# Side-chain swaps in a nanobody against a GIY-YIG nuclease family protein

Target, a GIY-YIG nuclease family protein from Chromatiales: MRSDASYPATHISYQLHIRINKDIRIVAGALGSCNFVAGNYVYTGSARRNLAARIQRHLSDHKKLRWHIDYLLAHPAVEIVEVETSAIPECQWNKTLSGTVPCSGFGASDCRRHCGSHLKKV

Starting nanobody: QWQLVESGGGLVQAGGSLRLSCTASGFTETIPKMGWYRQTAGNEREWVAFINSYGVTDLADSVEGRFTISRDNAKNTVYLQMNSLKPEDTAVYYCAAVVRPHGSYRTTTYWGQGTPVTVSS

Folding the sequences together gives this model.
């Protein structure tokens, strides 16, 4: 029997752990072309309402491509391997990651703290 | 009971063409990604091509420009069109279905039995 995932009510942020299996190039909407070296990546996002639905949307194979992350996840060499959640605000949690920024501005268009990117290679 | 049924393999002369197909049945959900690997004796399986449910494709550098992959979502069938075949393409070709079972965040790869392809000089 399948059940819907649930997360603690205080959790507002998530991290998608992403494996990219080969060097790839994608066009992320208006952001343009971004190159990704094979490796492990972490995307940090948030949803103040309905965190589970937001995460389910990222896991879905049947969505209209709108956000930068959608274009990356639509590539066959890219897979989500783990999802974490936290009560830590998105930008604060993103800043705890040590890693490099593969594509400036990726996932940061709504960031009020000017994080530069919410996708890091780790 | 899930099943991956491959067909289309065989013997062909260099420069020739083959079309492989693989039909998936018995899966309870739409298969997010399907594709092909190949294996020669004494070596690890080598990835050849993937196609996802959006129809986005990715092919190995060694076959880019010679092979194409396509998918019929209504039939849960993937096709590998192999053109300009070379003796080094000789291998057993395996269909792969990559699925996300039981609400897991992880994927599992299911394999077909393999279909041999021999390319003679």
């Amino acid at each position: 029997m399948r059940s819907d995932a649930s997360y603690p009510a205080t959790h507002i942020s998530y991290q998608l752990h992403i494996r990219i299996n080969k060097d790839i190039r994608i066009v992320a909407g208006a952001l343009g072309s971004c190159n990704f070296v094979a490796g492990n990546y972490v995307y940090t996002g948030s949803a103040r309402r309905n965190l589970a639905a937001r995460i389910q949307r990222h896991l879905s194979d049947h969505k209209k491509l709108r956000w930068h992350i959608d274009y990356l996840l639509a590539h066959p060499a890219v897979e989500i391997v783990e999802v974490e959640t936290s009560a830590i605000p998105e930008c604060q949690w993103n800043k705890t990651l040590s890693g490099t920024v593969p594509c400036s501005g990726f996932g940061a268009s709504d960031c009020r703290r000017h994080c530069g990117s919410h996708l890091k290679k780790v | 009971q899930w099943q991956l049924v491959e067909s289309g393999g065989g013997l062909v002369q260099a420069g020739g063409s083959l079309r492989l197909s693989c039909t998936a049945s018995g899966f309870t959900e739409t298969i997010p990604k399907m594709g092909w690997y190949r294996q020669t004796a004494g070596n690890e399986r080598e990835w050849v091509a993937f196609i996802n449910s959006y129809g986005v494709t990715d092919l190995a550098d060694s076959v880019e420009g010679r092979f194409t992959i396509s998918r019929d979502n209504a039939k849960n069938t993937v096709y590998l069109q192999m053109n300009s075949l070379k003796p080094e393409d000789t291998a057993v070709y395996y269909c792969a279905a990559v699925v996300r079972p039981h609400g897991s965040y992880r994927t599992t790869t299911y394999w077909g039995q393999g279909t041999p392809v021999t390319v003679s000089s």

The site comprised the target's L59–L65 stretch, its A74–P76 segment, K22 and V83. The nanobody met it mainly through CDR2, with further contacts from CDR1, CDR3 and framework residue W47. Residues are numbered sequentially along each chain, not by an antibody scheme.

All structures and outcomes came from comparing computed complexes, and none was measured. Each mutant was built from and compared with the best design so far, called the parent.

## 1. N52S+Y54F+T109Y

Placed in the parent, N52S+Y54F+T109Y was predicted to be strongly unfavorable to binding. Binder N52 had hydrogen-bonded to the backbone of target A74, and binder Y54 to that of target D61 and K63, while binder T109 had no steady contact. Phenylalanine lacks tyrosine's hydroxyl, a plausible cost, but the mutant had no reliable pose and no swap was isolated.

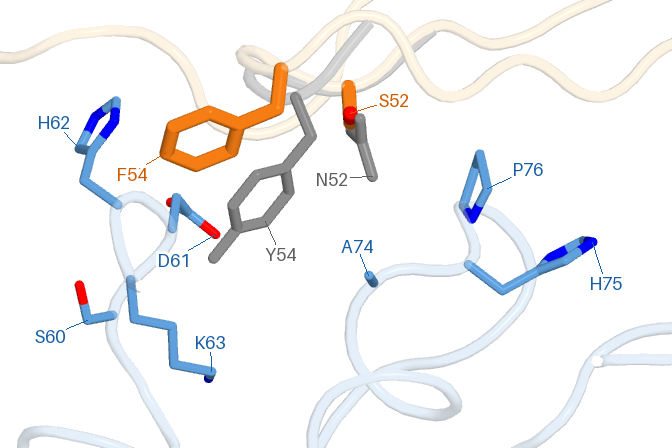
Y54F and N52S on the parent's pose near target D61, K63 and A74, with old side chains gray, new ones orange and target residues blue. Dashes in these pictures mark polar contacts in a single prediction; a bond that most other predictions lack is treated as absent in the text.

## 2. V56T+D58F

The predicted affinity with V56T+D58F fell far below the parent's. Binder V56 had rested against target P76, while binder D58 had touched target H75 and P76 and formed a salt bridge with K22. The new contacts were uncertain, but phenylalanine could not have preserved that charge pair.

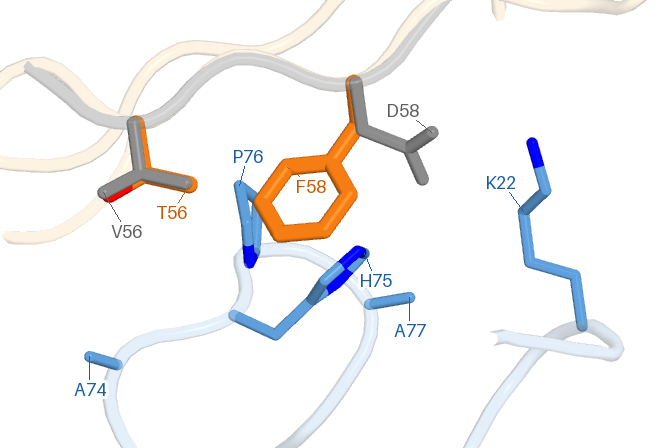
D58F and V56T on the parent's pose, beside target K22, H75 and P76.

## 3. D58F

The D58F mutant was expected to bind much less tightly than the parent, and could not be placed with confidence. This swap alone thus sufficed for a large loss, probably because a bulky, neutral ring replaced the carboxylate facing target K22.

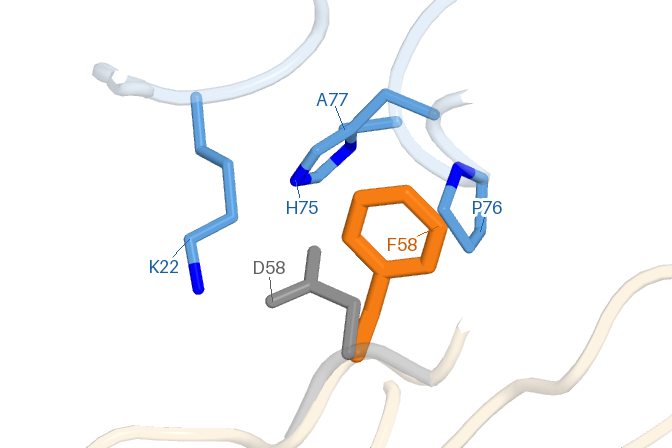
D58F on the parent's pose, with target K22, H75, P76 and A77.

## 4. S53G+R100F+Y105F

In the model, S53G+R100F+Y105F seemed unfavorable to binding. Binder S53 had hydrogen-bonded to the backbone of target D61. Binder R100 and Y105 had both leaned on target L59, with the tyrosine also reaching target V83. Every swap removed a polar group, but no dependable pose showed which mattered.

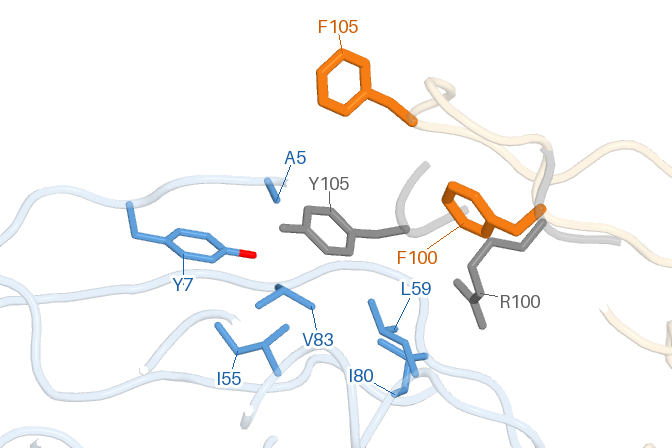
Y105F and R100F on the parent's pose, near target L59, I80 and V83.

## 5. L59Y

The computed affinity conferred by L59Y trailed the parent's. Binder L59 had hydrogen-bonded to target K22 through its backbone, which tyrosine could also do. The mutant's pose was uncertain, and the contacts did not explain the loss.

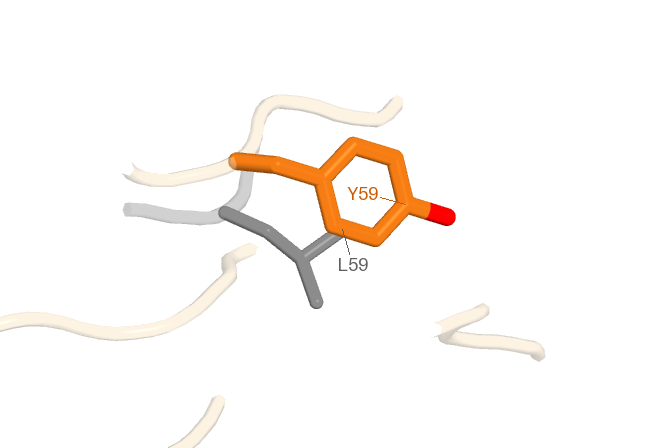
The binder's L59Y swap, with no target residue near enough to draw.

## 6. T30S

The T30S mutant was predicted to bind more tightly than the parent. Binder T30 had lain against target H62, whereas S30 hydrogen-bonded to target D61. Removing the methyl group may have freed the hydroxyl to turn toward the aspartate. This mutant became the parent.

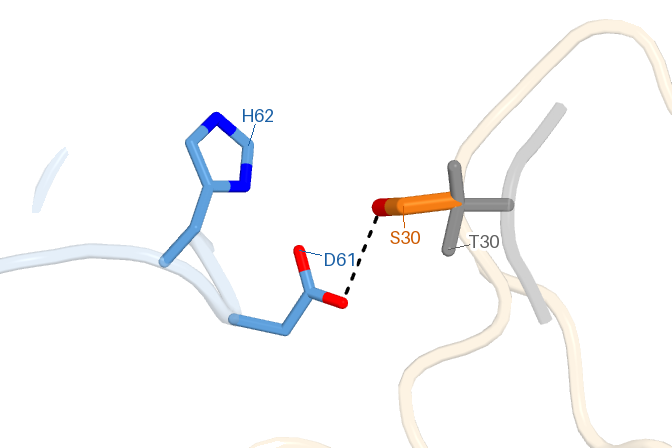
T30S beside target D61 and H62.

## 7. N52S+S104G

Added to the parent, N52S+S104G appeared to favor modelled binding. Binder S52 kept the asparagine's hydrogen bond to the backbone of target A74, and binder position 104 still only grazed target L59. Binder F50 gained contact with target P76 and binder V56 with target H75, while binder D58 lost its contact with target P76. The shorter serine may have let CDR2 settle differently, although the two swaps were not separated. Both were carried forward.

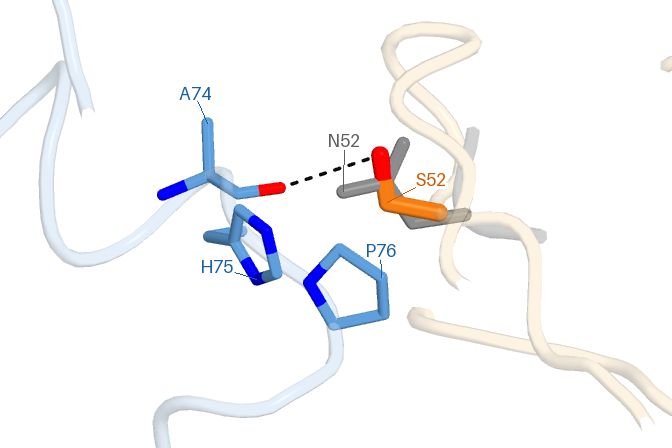
N52S beside target A74, H75 and P76.

## 8. K33V+Y105H

With K33V+Y105H, predicted affinity lagged far behind the parent's. Binder K33 had touched target P76 and hydrogen-bonded to its backbone, and binder Y105 had lain along the target's V81–V83 strand. A valine side chain cannot donate that bond, and histidine offers a smaller ring. Either could have contributed, but no trustworthy pose emerged.

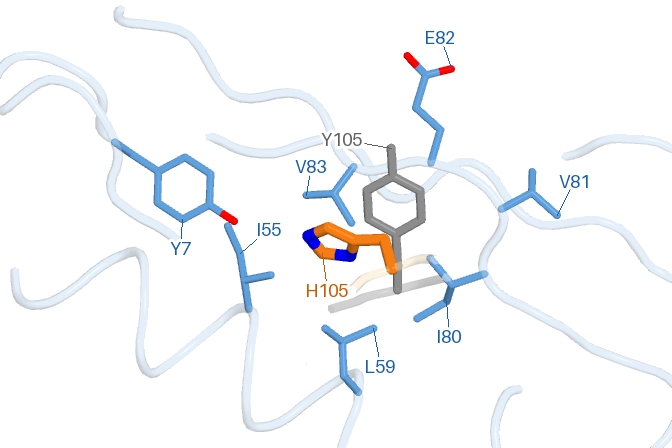
Y105H on the parent's pose, near target L59 and I80–V83.

## 9. Y54F+L59Y

The Y54F+L59Y mutant was computed to bind less tightly than the parent. Binder F54 still nestled among target D61, K63, L65 and A74, but lacked the tyrosine's hydrogen bonds to the backbone of target H62 and K63. Binder Y59 kept the backbone bond to target K22. Elsewhere, binder V56 reached target A74, and binder G103 lost a bond to target Q56. The missing hydroxyl was a plausible cause, though L59Y had also hurt alone.

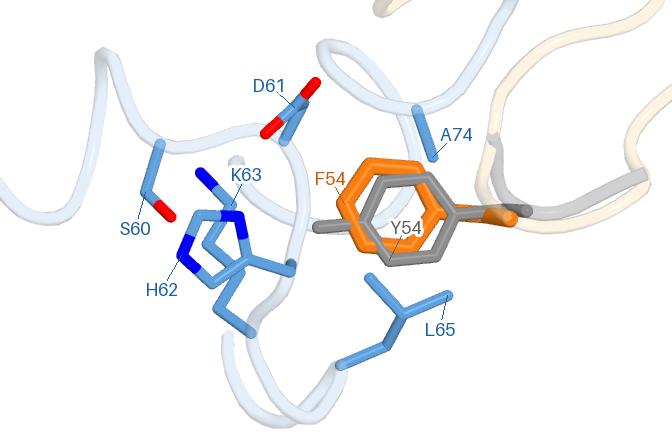
Y54F among target S60–K63, L65 and A74.

## 10. P32K+S52N+Y54G

In the parent, P32K+S52N+Y54G seemed highly detrimental to predicted binding and left the pose unresolved. Binder P32 had touched target D61, and S52N undid an accepted swap facing target A74. Y54G removed both the ring and the hydroxyl that engaged the target loop around K63, arguably the most disruptive of the three changes.

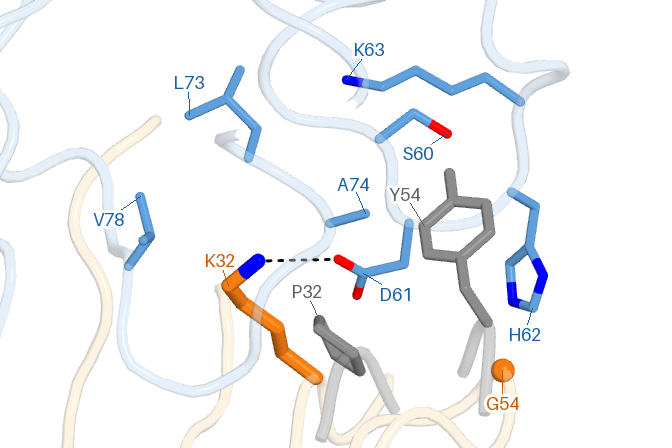
Y54G and P32K near target S60–K63 and A74.

## 11. I31Y

The modelled affinity conferred by I31Y fell well short of the parent's, a large loss. Isoleucine and tyrosine each only brushed target D61, so direct contacts offered no explanation. The larger ring may have disturbed the shape of CDR1.

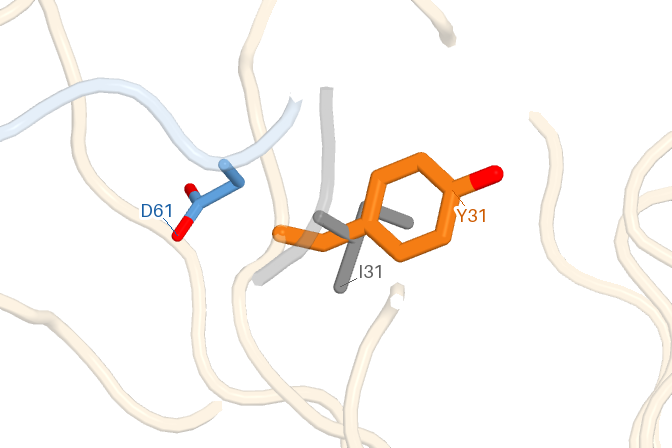
I31Y near target D61.

## 12. P32H+L59Y+G104S

The P32H+L59Y+G104S mutant was expected to bind more tightly than the parent. Binder H32 kept proline's contact with target D61 and added a hydrogen bond, which proline cannot donate. Binder Y59 retained the backbone bond to target K22, and the restored S104 scarcely met target L59. New hydrogen bonds joined binder S30 to target H62 and binder Y54 to the backbone of target S60, while binder V56 reached target A74. The histidine offered a plausible explanation but was never tested alone. All three swaps were kept.

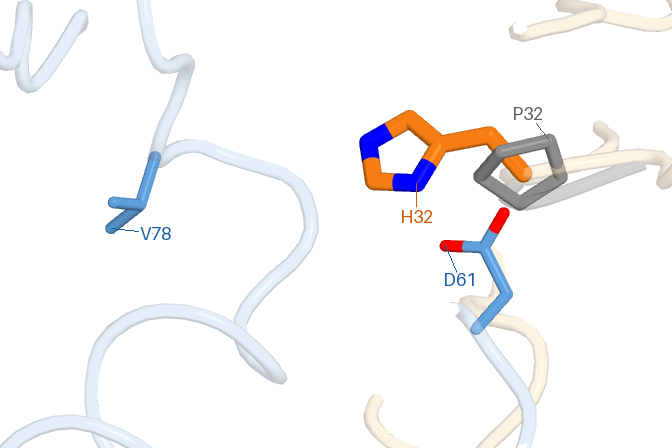
P32H near target D61 and V78.

## 13. R100H

Introduced into the parent, R100H was predicted to be very unfavorable to binding. Binder R100 had rested on target L59, hydrogen-bonded to its backbone and formed a salt bridge with target D61. Histidine hardly reached either residue, and binder H102 lost its packing against target Q56. Arginine's length and positive charge probably both mattered.

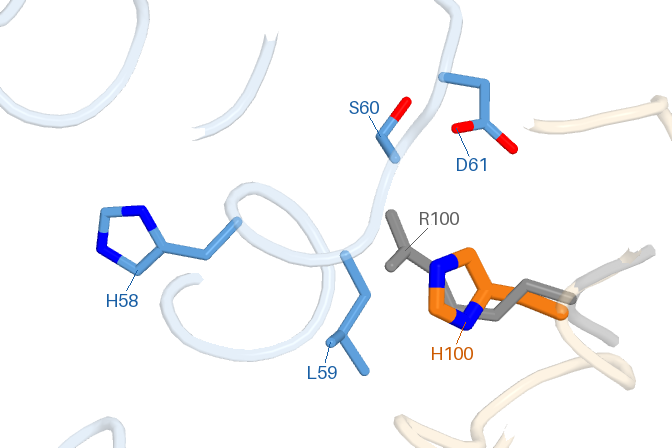
R100H beside target H58–D61.

## 14. D58E

The predicted affinity with D58E was lower than the parent's. Binder E58 kept the salt bridge to target K22 and added a hydrogen bond to target H75, and the binder's own D61 and E64 also paired with that lysine. However, binder S30 and Y54 lost hydrogen bonds to target D61 and S60, respectively, and binder V56 left target A74. The extra methylene may have shifted the nanobody, improving one side of the site at the other's expense.

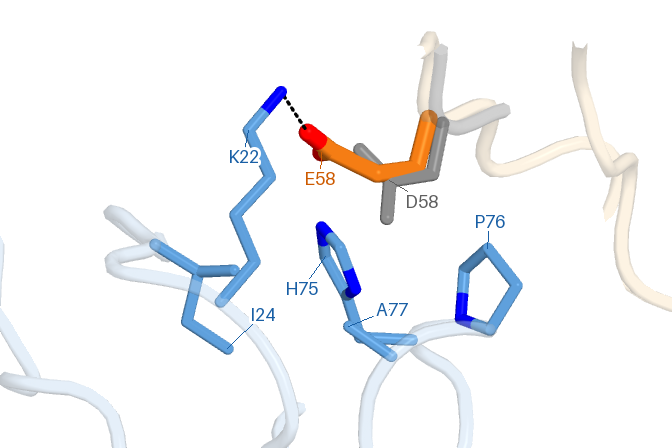
D58E near target K22, H75 and P76.

## 15. E29S+H32P+Y54F

The E29S+H32P+Y54F mutant was modelled as binding far less tightly than the parent, with no reliable pose. Binder E29 had made no steady contact, but binder H32 had hydrogen-bonded to target D61, and binder Y54 to the target backbone from S60 to K63. Removing two donors from the same patch probably accounted for the loss.

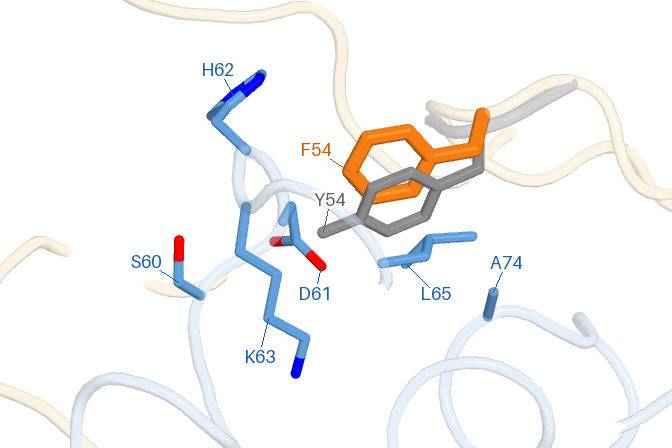
Y54F on the parent's pose, among target S60–K63, L65 and A74.

## The final design and what the target favors

Mutant 12 was the best overall. It differed from the start by T30S+P32H+N52S+L59Y, had a confidently modelled interface and was predicted to bind far better.

Final sequence: QWQLVESGGGLVQAGGSLRLSCTASGFTESIHKMGWYRQTAGNEREWVAFISSYGVTDYADSVEGRFTISRDNAKNTVYLQMNSLKPEDTAVYYCAAVVRPHGSYRTTTYWGQGTPVTVSS

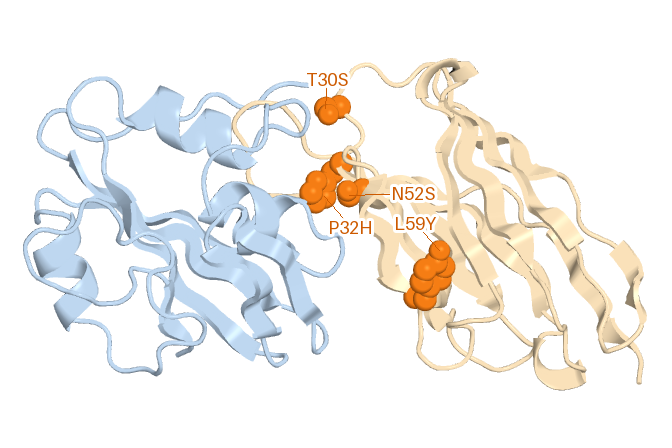
The final complex, with the target pale blue, the binder pale orange and side chains differing from the start as orange spheres.

The predictions favored surrounding target D61 and its loop with polar binder groups: serine at 30, histidine at 32, serine at 53, a tyrosine ring with its hydroxyl at 54, and a long, positive arginine at 100. Target K22 was best matched by a short acid, binder D58. Target A74–P76 was covered by binder K33, F50, a small S52 and V56, and the target's I80–V83 strand by binder Y105. Of these preferences, only those at 30, 58 and 100 rested on single swaps.

The predictions argued against a ring or a longer acid at binder position 58, histidine at 100 and tyrosine at 31. Tyrosine at 59 was unfavorable alone and was accepted only alongside other swaps. Every combination that replaced binder Y54 fared worse, which favored leaving that tyrosine in place.